Engineer: The target is a bacterial DUF86 domain-containing protein, and the site is a mostly helical surface with an adjoining loop.

Target sequence: MSQRDDLVYIRHMIDTANKAIDFVAGLSREDFDNNEQLRLAITHLLQIIGEAARRVSLEFRDTHPEIPWKAIVGMRSKVVHDYLNVDEDVVWNTVKNDLSPLVLELEKLLLKF

Starting nanobody: QVQLQESGGGLVQPGGSLRLSCAASGFTFSDYAMSWVRQAPGEGREWVSAIYWDGSNTYYADSVKGRFTIARDNVKNTLYLLMDSLKSDDTAVYYCARSKYVILPNERTVIWGQGTQVTVSS

Predicted complex (target, then binder):
Amino acid sequence: MSQRDDLVYIRHMIDTANKAIDFVAGLSREDFDNNEQLRLAITHLLQIIGEAARRVSLEFRDTHPEIPWKAIVGMRSKVVHDYLNVDEDVVWNTVKNDLSPLVLELEKLLLKF
Amino acid sequence: QVQLQESGGGLVQPGGSLRLSCAASGFTFSDYAMSWVRQAPGEGREWVSAIYWDGSNTYYADSVKGRFTIARDNVKNTLYLLMDSLKSDDTAVYYCARSKYVILPNERTVIWGQGTQVTVSS
């Protein structure tokens, strides 16, 4: 993996996270609970973020420990209990609480290049 | 310096209740998500609950849902865990943890307290 490839995956993580944030902007937990199509879409976007993180080289990840790489790479296991069951609390709290600080940290990281 | 000091642990019978407290100092408490993490003897750490910086969202592990309540007081810089219907499986050292994340904790940058022992035995 080259450093240039790593930065592309970082940008994919940022863009995908911002899309998920935008999809839930202004919504309550009740709105989220009542919209299966939204829940499936957000769950998919979270898994894409995890896959992009998995593609970032281990060397790059080790040199930027401020990013929660292990947790992000494990996103699929967090958002889906069994292969059929979405963990709605995890999905909601990830998008409402964790994606914004993650985007901020990823953007700070990119400023160094 | 960042400090987290837990209190309120102790010995309790099954079915009993305890309230844990965590006094925070050395940082702007209201800027951070806070978590309770427990570790039973010979086991790894389990993230049992977390609360967003303003208290607006909470998370509970399945093992404690309906029995534990997390709360925070941003005026007193204190995190709480109200534990009801305690079981022997809840026996552990309970740690207060500061994190930027509720679901995606970064173990390498988390600030940990000293821990308080909770023992549930008949």

Analyst: All structures and binding outcomes here are computed predictions, not measurements. With each chain numbered sequentially, the binder's CDR3 lies across target Pro68 and Asp98, while CDR2 meets target Asn93 and Asn97.

Engineer: Does K100F enhance binding to the target?

Analyst: No, predicted binding falls sharply, with no reliable pose. Lys100 in CDR3 forms a salt bridge with target Glu105, which uncharged phenylalanine cannot replace.

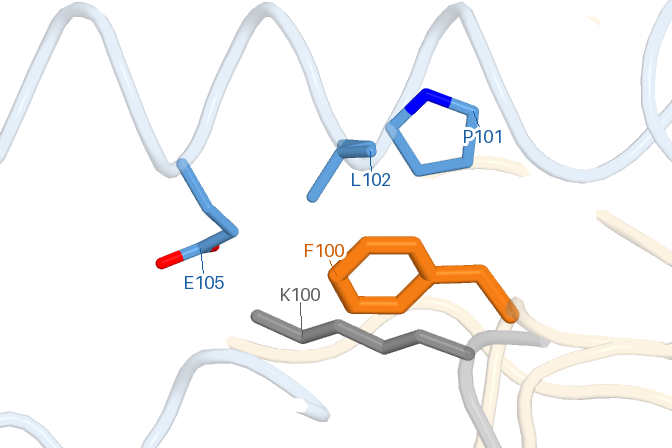
K100F near target Pro101 and Glu105, with the old side chain gray, the new one orange and target residues blue. These views use one predicted model apiece and draw its polar contacts as dashes; only those that persist from model to model count as bonds in the text.

Engineer: Is I103N worth synthesizing for tighter binding?

Analyst: No, it is predicted to bind far worse, and its placement is uncertain. CDR3's Ile103 rests against target Val90 and Asn93 while its backbone hydrogen-bonds to Asp98. Polar asparagine probably suits that packing poorly.

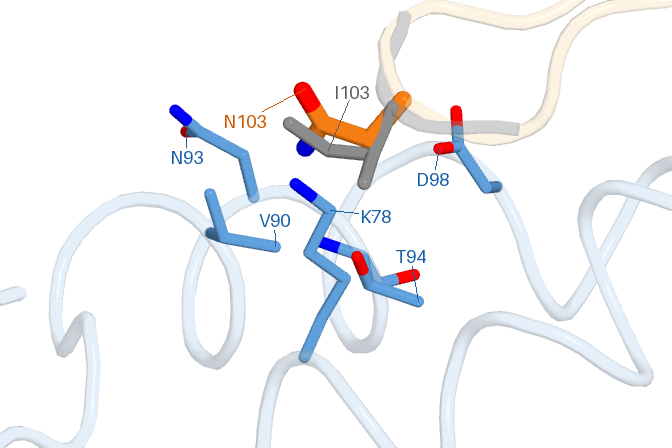
I103N near target Val90, Asn93 and Asp98.

Engineer: Does L104K/T109R cost us any binding?

Analyst: Yes, the predicted loss is large, with no dependable pose. In CDR3, Leu104 nestles against target Ala71, Met75, Lys78 and Asp98, while Thr109 only grazes the target's loop. A charge in leucine's partly nonpolar niche may be responsible, but neither swap is isolated.

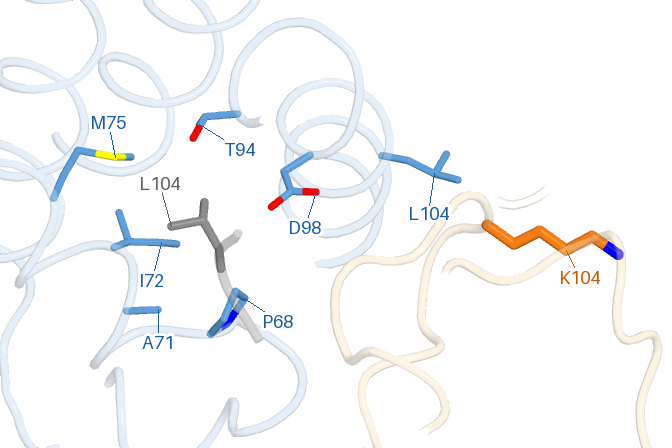
L104K overlaid on the baseline pose, near target Ala71, Met75 and Asp98.

Engineer: Is the binder improved by N106K?

Analyst: It appears not; modelled binding worsens greatly and the pose becomes uncertain. CDR3's Asn106 hydrogen-bonds to the backbone of target Pro65 and Glu66 and touches Pro68. Lysine may be too long for that fit.

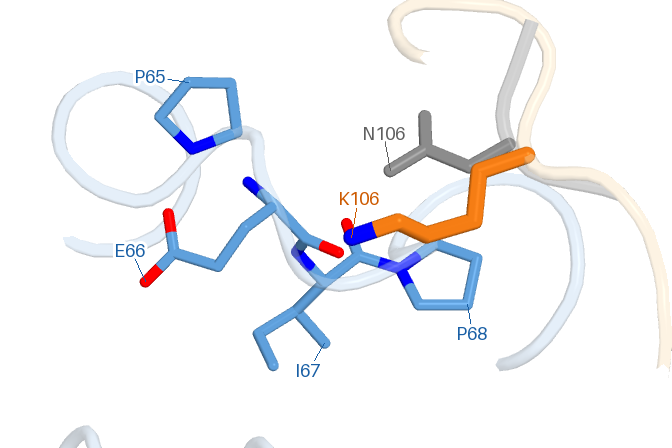
N106K overlaid on the baseline pose, beside target Pro65, Glu66 and Pro68.

Engineer: If we adopt Y101N/L104D, is it worth keeping?

Analyst: No, expected binding declines steeply, leaving no trustworthy pose. CDR3's Tyr101 lies against target Pro68, Asp98, Pro101 and Leu102. Both swaps remove nonpolar surface, and the new aspartate might repel target Asp98, so either could hurt.

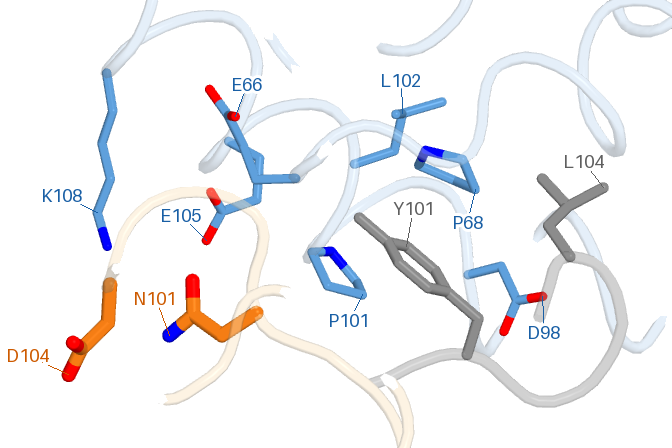
Y101N/L104D overlaid on the baseline pose, near target Pro68, Asp98 and Pro101.

Engineer: Does Y101I enhance binding?

Analyst: No, it greatly reduces predicted binding, and no convincing complex forms. Isoleucine is hydrophobic, so the target's prolines seem to want something more specific, perhaps tyrosine's flat ring.

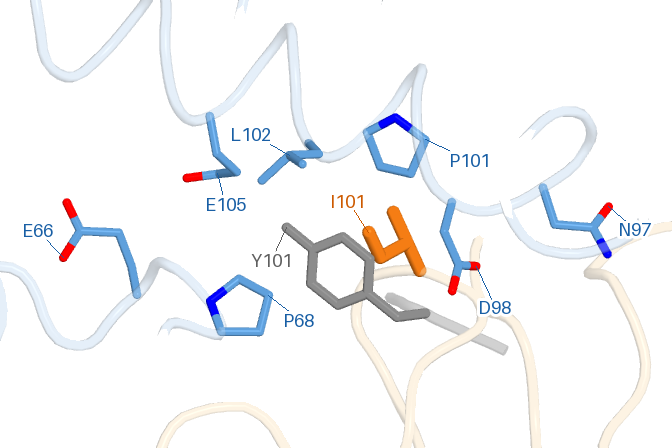
Y101I overlaid on the baseline pose, near target Pro68, Pro101 and Leu102.

Engineer: Is the T58S/R108E design worth synthesizing?

Analyst: Yes, likely: predicted binding improves, and it becomes the baseline. In CDR2, Ser58 gives up threonine's backbone hydrogen bond to target Asn93. In CDR3, Glu108 only brushes target Pro65, where arginine packs. Meanwhile, binder Tyr52 gains hydrogen bonds to target Asp98 and the Asn93 backbone, and binder Tyr59 meets target Val90. The benefit may be indirect, and neither swap can claim it alone.

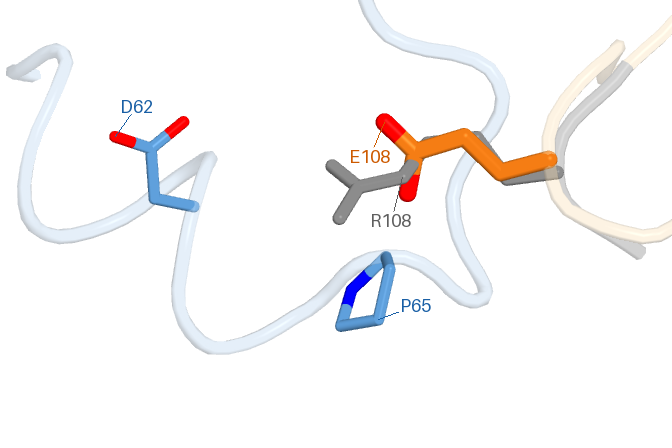
R108E near target Asp62 and Pro65.

Engineer: Does Y52I/L104H cost us anything?

Analyst: Yes, much of the predicted binding is lost, along with a reliable pose. Isoleucine cannot make the side-chain hydrogen bonds of CDR2's Tyr52, and histidine brings polarity toward target Ala71, Ile72 and Met75. Their effects cannot be separated here.

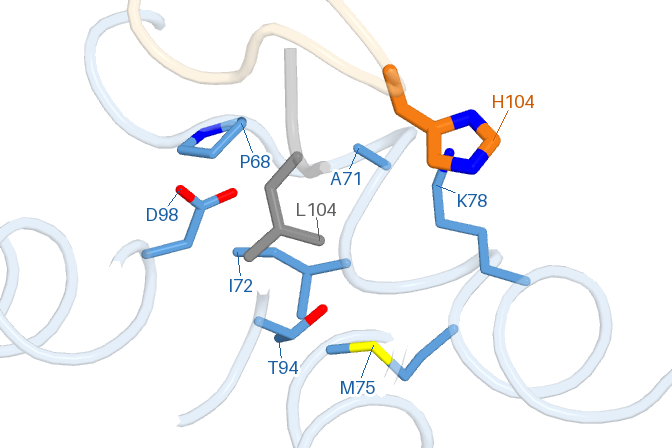
L104H overlaid on the baseline pose, near target Ala71, Ile72 and Met75.

Engineer: Is the binder improved by N57S/T109G?

Analyst: It appears not; computed binding is far worse. CDR2's Asn57 hydrogen-bonds to target Asn97, whereas serine bonds to Asn93. Binder Gly109 loses a faint touch on target Pro65 and may loosen CDR3. Binder Tyr59 also leaves target Val90, and binder Ile103 loses a backbone hydrogen bond to target Lys78.

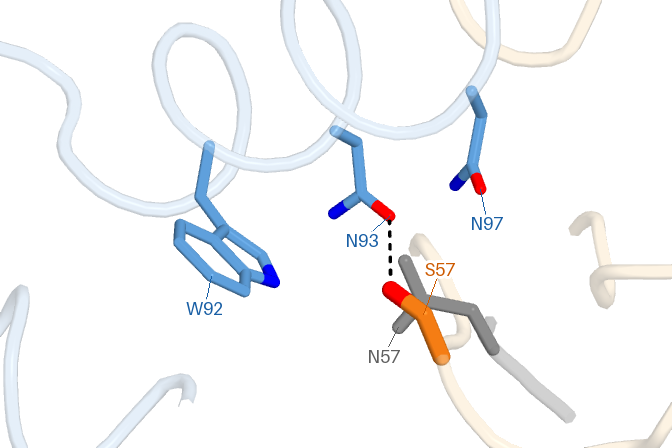
N57S near target Trp92, Asn93 and Asn97.

Engineer: Would K100R/N106K be worth keeping?

Analyst: No, predicted binding drops steeply, with no clear pose. Arginine preserves the positive charge facing target Glu105, but N106K is damaging alone in the starting design and could explain this result too.

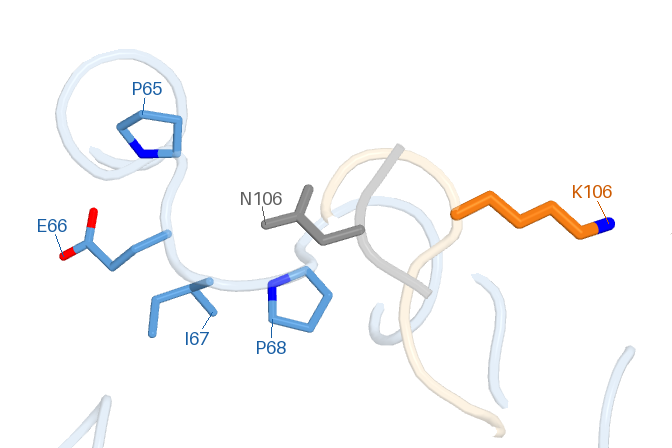
N106K overlaid on the baseline pose, beside target Pro65 through Pro68.

Engineer: Does S58T/L104F enhance binding?

Analyst: No, modelled binding is much weaker. The restored threonine only skims target Asn93. Phenylalanine keeps the backbone bond to target Asp98 and reaches Pro68 and Thr94, but leaves Lys78. Binder Tyr52 loses its hydrogen bonds, and binder Tyr59 its packing. The bulkier ring may shift the binder, though the swaps are not separated.

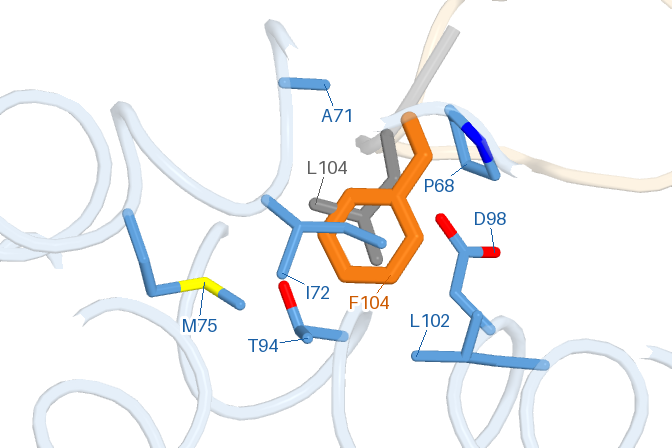
L104F among target Pro68, Met75, Thr94 and Asp98.

Engineer: Is N57S alone worth synthesizing?

Analyst: No, it is expected to bind worse. Serine keeps the hydrogen bond to target Asn97, but binder Tyr52 loses its bonds, and binder Ile103 its backbone bond to target Lys78. The drop is smaller than with N57S/T109G, suggesting that the glycine adds harm there.

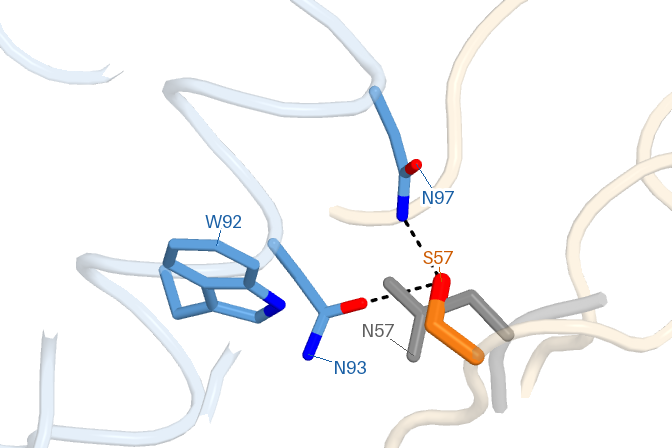
N57S beside target Trp92, Asn93 and Asn97.

Engineer: Does Y101H cost us any binding?

Analyst: Yes, a great deal in the prediction, and the pose is unresolved. Histidine is aromatic, but smaller and more polar than tyrosine, so it probably covers target Pro68, Pro101 and Leu102 less well.

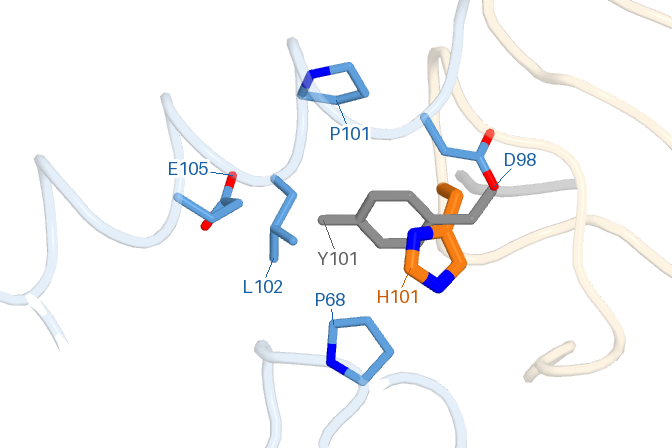
Y101H overlaid on the baseline pose, near target Pro68, Pro101 and Leu102.

Engineer: Is the binder improved by Y52V/K100D?

Analyst: It appears not; predicted binding is far worse, without a credible pose. Valine removes tyrosine's hydrogen-bonding hydroxyl, while aspartate puts a like charge in place of the salt bridge to target Glu105. Repulsion is a plausible cause, though not an isolated one.

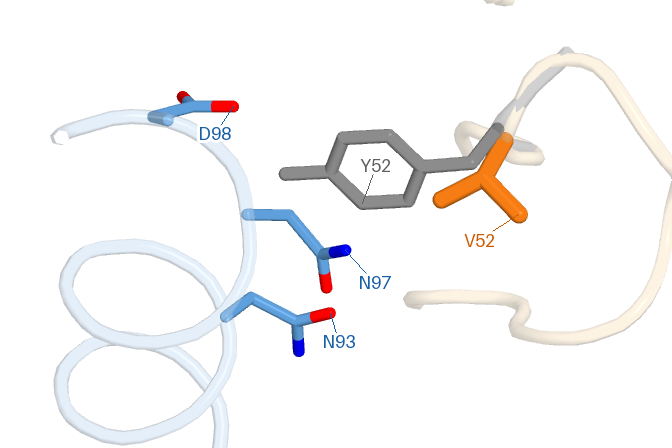
Y52V overlaid on the baseline pose, near target Asn93, Asn97 and Asp98.

Engineer: If we adopt Y52S, is it worth keeping?

Analyst: Yes, predicted binding improves, so it joins T58S/R108E in the baseline. Serine drops tyrosine's hydrogen bonds and only grazes target Asn97. Binder Asn57 gains a hydrogen bond to target Trp92, and binder Lys100 and Val102 settle against target Glu105 and Asn93 respectively, although other CDR3 contacts lapse. A small side chain may let its neighbours fit better.

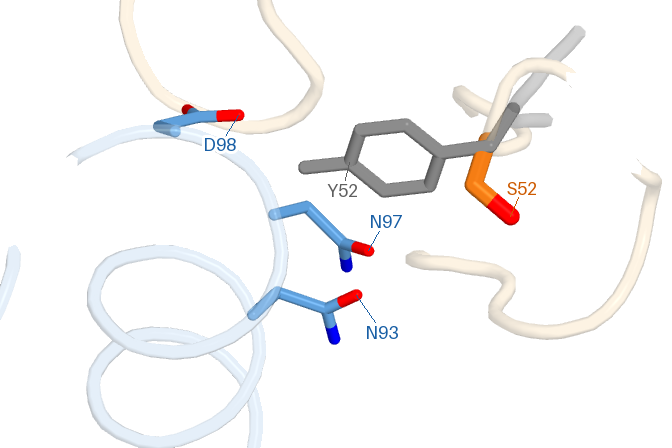
Y52S near target Asn93, Asn97 and Asp98.

Engineer: Does N57Y/Y101W enhance binding?

Analyst: No, computed binding falls sharply. Binder Tyr57 trades hydrogen bonds with target Trp92 and Asn97 for packing against Asn93. Tryptophan reaches target Glu105 and bonds to the Asp98 backbone, but leaves Pro101 and Leu102. The salt bridge from framework Lys65 to target Asp89 also goes. Either larger side chain might displace the binder.

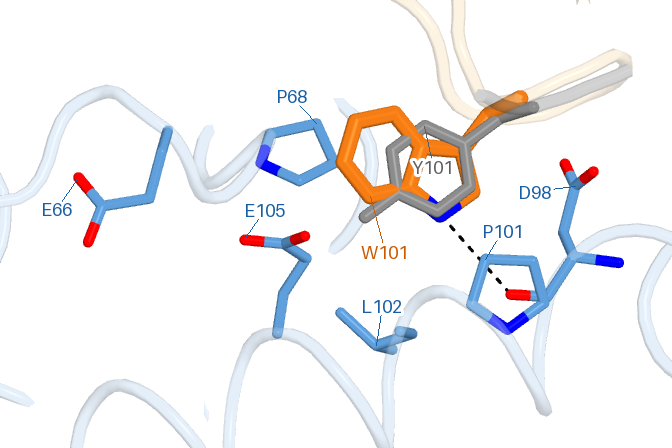
Y101W near target Pro68, Asp98 and Glu105.

Engineer: Is N57S/E108D worth synthesizing?

Analyst: Yes, likely: it is predicted to bind better and becomes the baseline. Binder Ser57 hydrogen-bonds to target Asn93 and Asn97 instead of Trp92 and Asn97, while binder Asp108 loses the faint touch on target Pro65. Since N57S hurts on the earlier baseline, the difference may lie with Y52S or E108D; the contacts do not settle it.

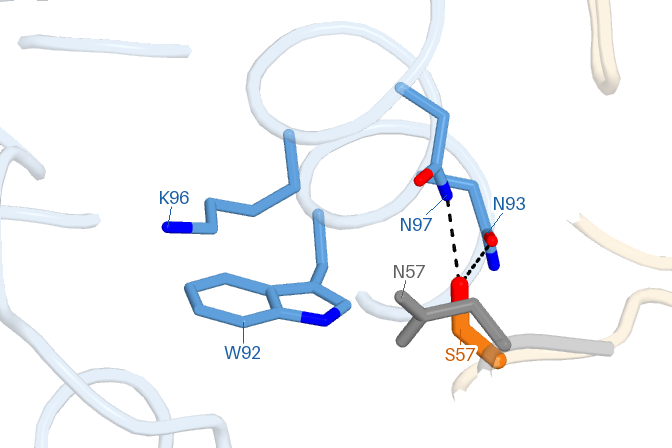
N57S near target Trp92, Asn93, Lys96 and Asn97.

Engineer: Which design is best overall?

Analyst: The one carrying Y52S/N57S/T58S/R108D. It is predicted to bind far better than the start, with a confidently modelled interface.

Final sequence: QVQLQESGGGLVQPGGSLRLSCAASGFTFSDYAMSWVRQAPGEGREWVSAISWDGSSSYYADSVKGRFTIARDNVKNTLYLLMDSLKSDDTAVYYCARSKYVILPNEDTVIWGQGTQVTVSS

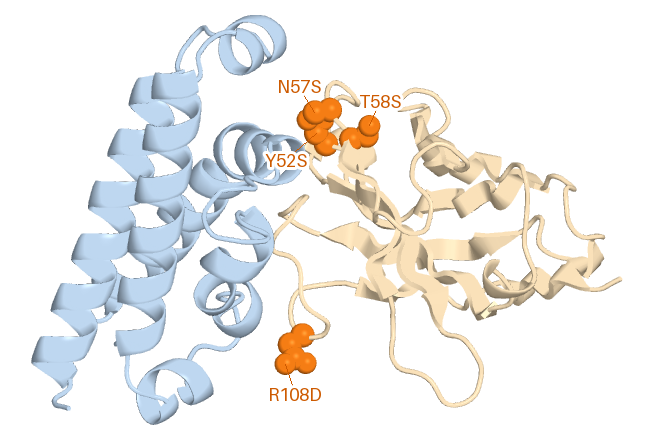
The final complex, with the target pale blue, the binder pale orange and side chains that differ from the start as orange spheres.

Engineer: What does this target want from a binder?

Analyst: The predictions favor preserving the core of CDR3. That means a positive Lys100 opposite target Glu105, and Tyr101 across the target's Pro68, Pro101 and Leu102. It also means aliphatic side chains: binder Ile103 against target Val90, and binder Leu104 against target Ala71 and Met75. The backbone of binder residues 102 to 104 holds target Asp98, binder Asn106 rests on target Pro68, and framework Lys65 pairs with target Asp89.

In CDR2, they favor small polar side chains together at 52, 57 and 58, facing target Asn93 and Asn97, although serine at 57 depends on context. They argue against phenylalanine at binder position 100, isoleucine or histidine at 101, asparagine at 103 and lysine at 106. Charged or aromatic replacements for binder Leu104 also look unpromising, though that evidence comes only from paired swaps.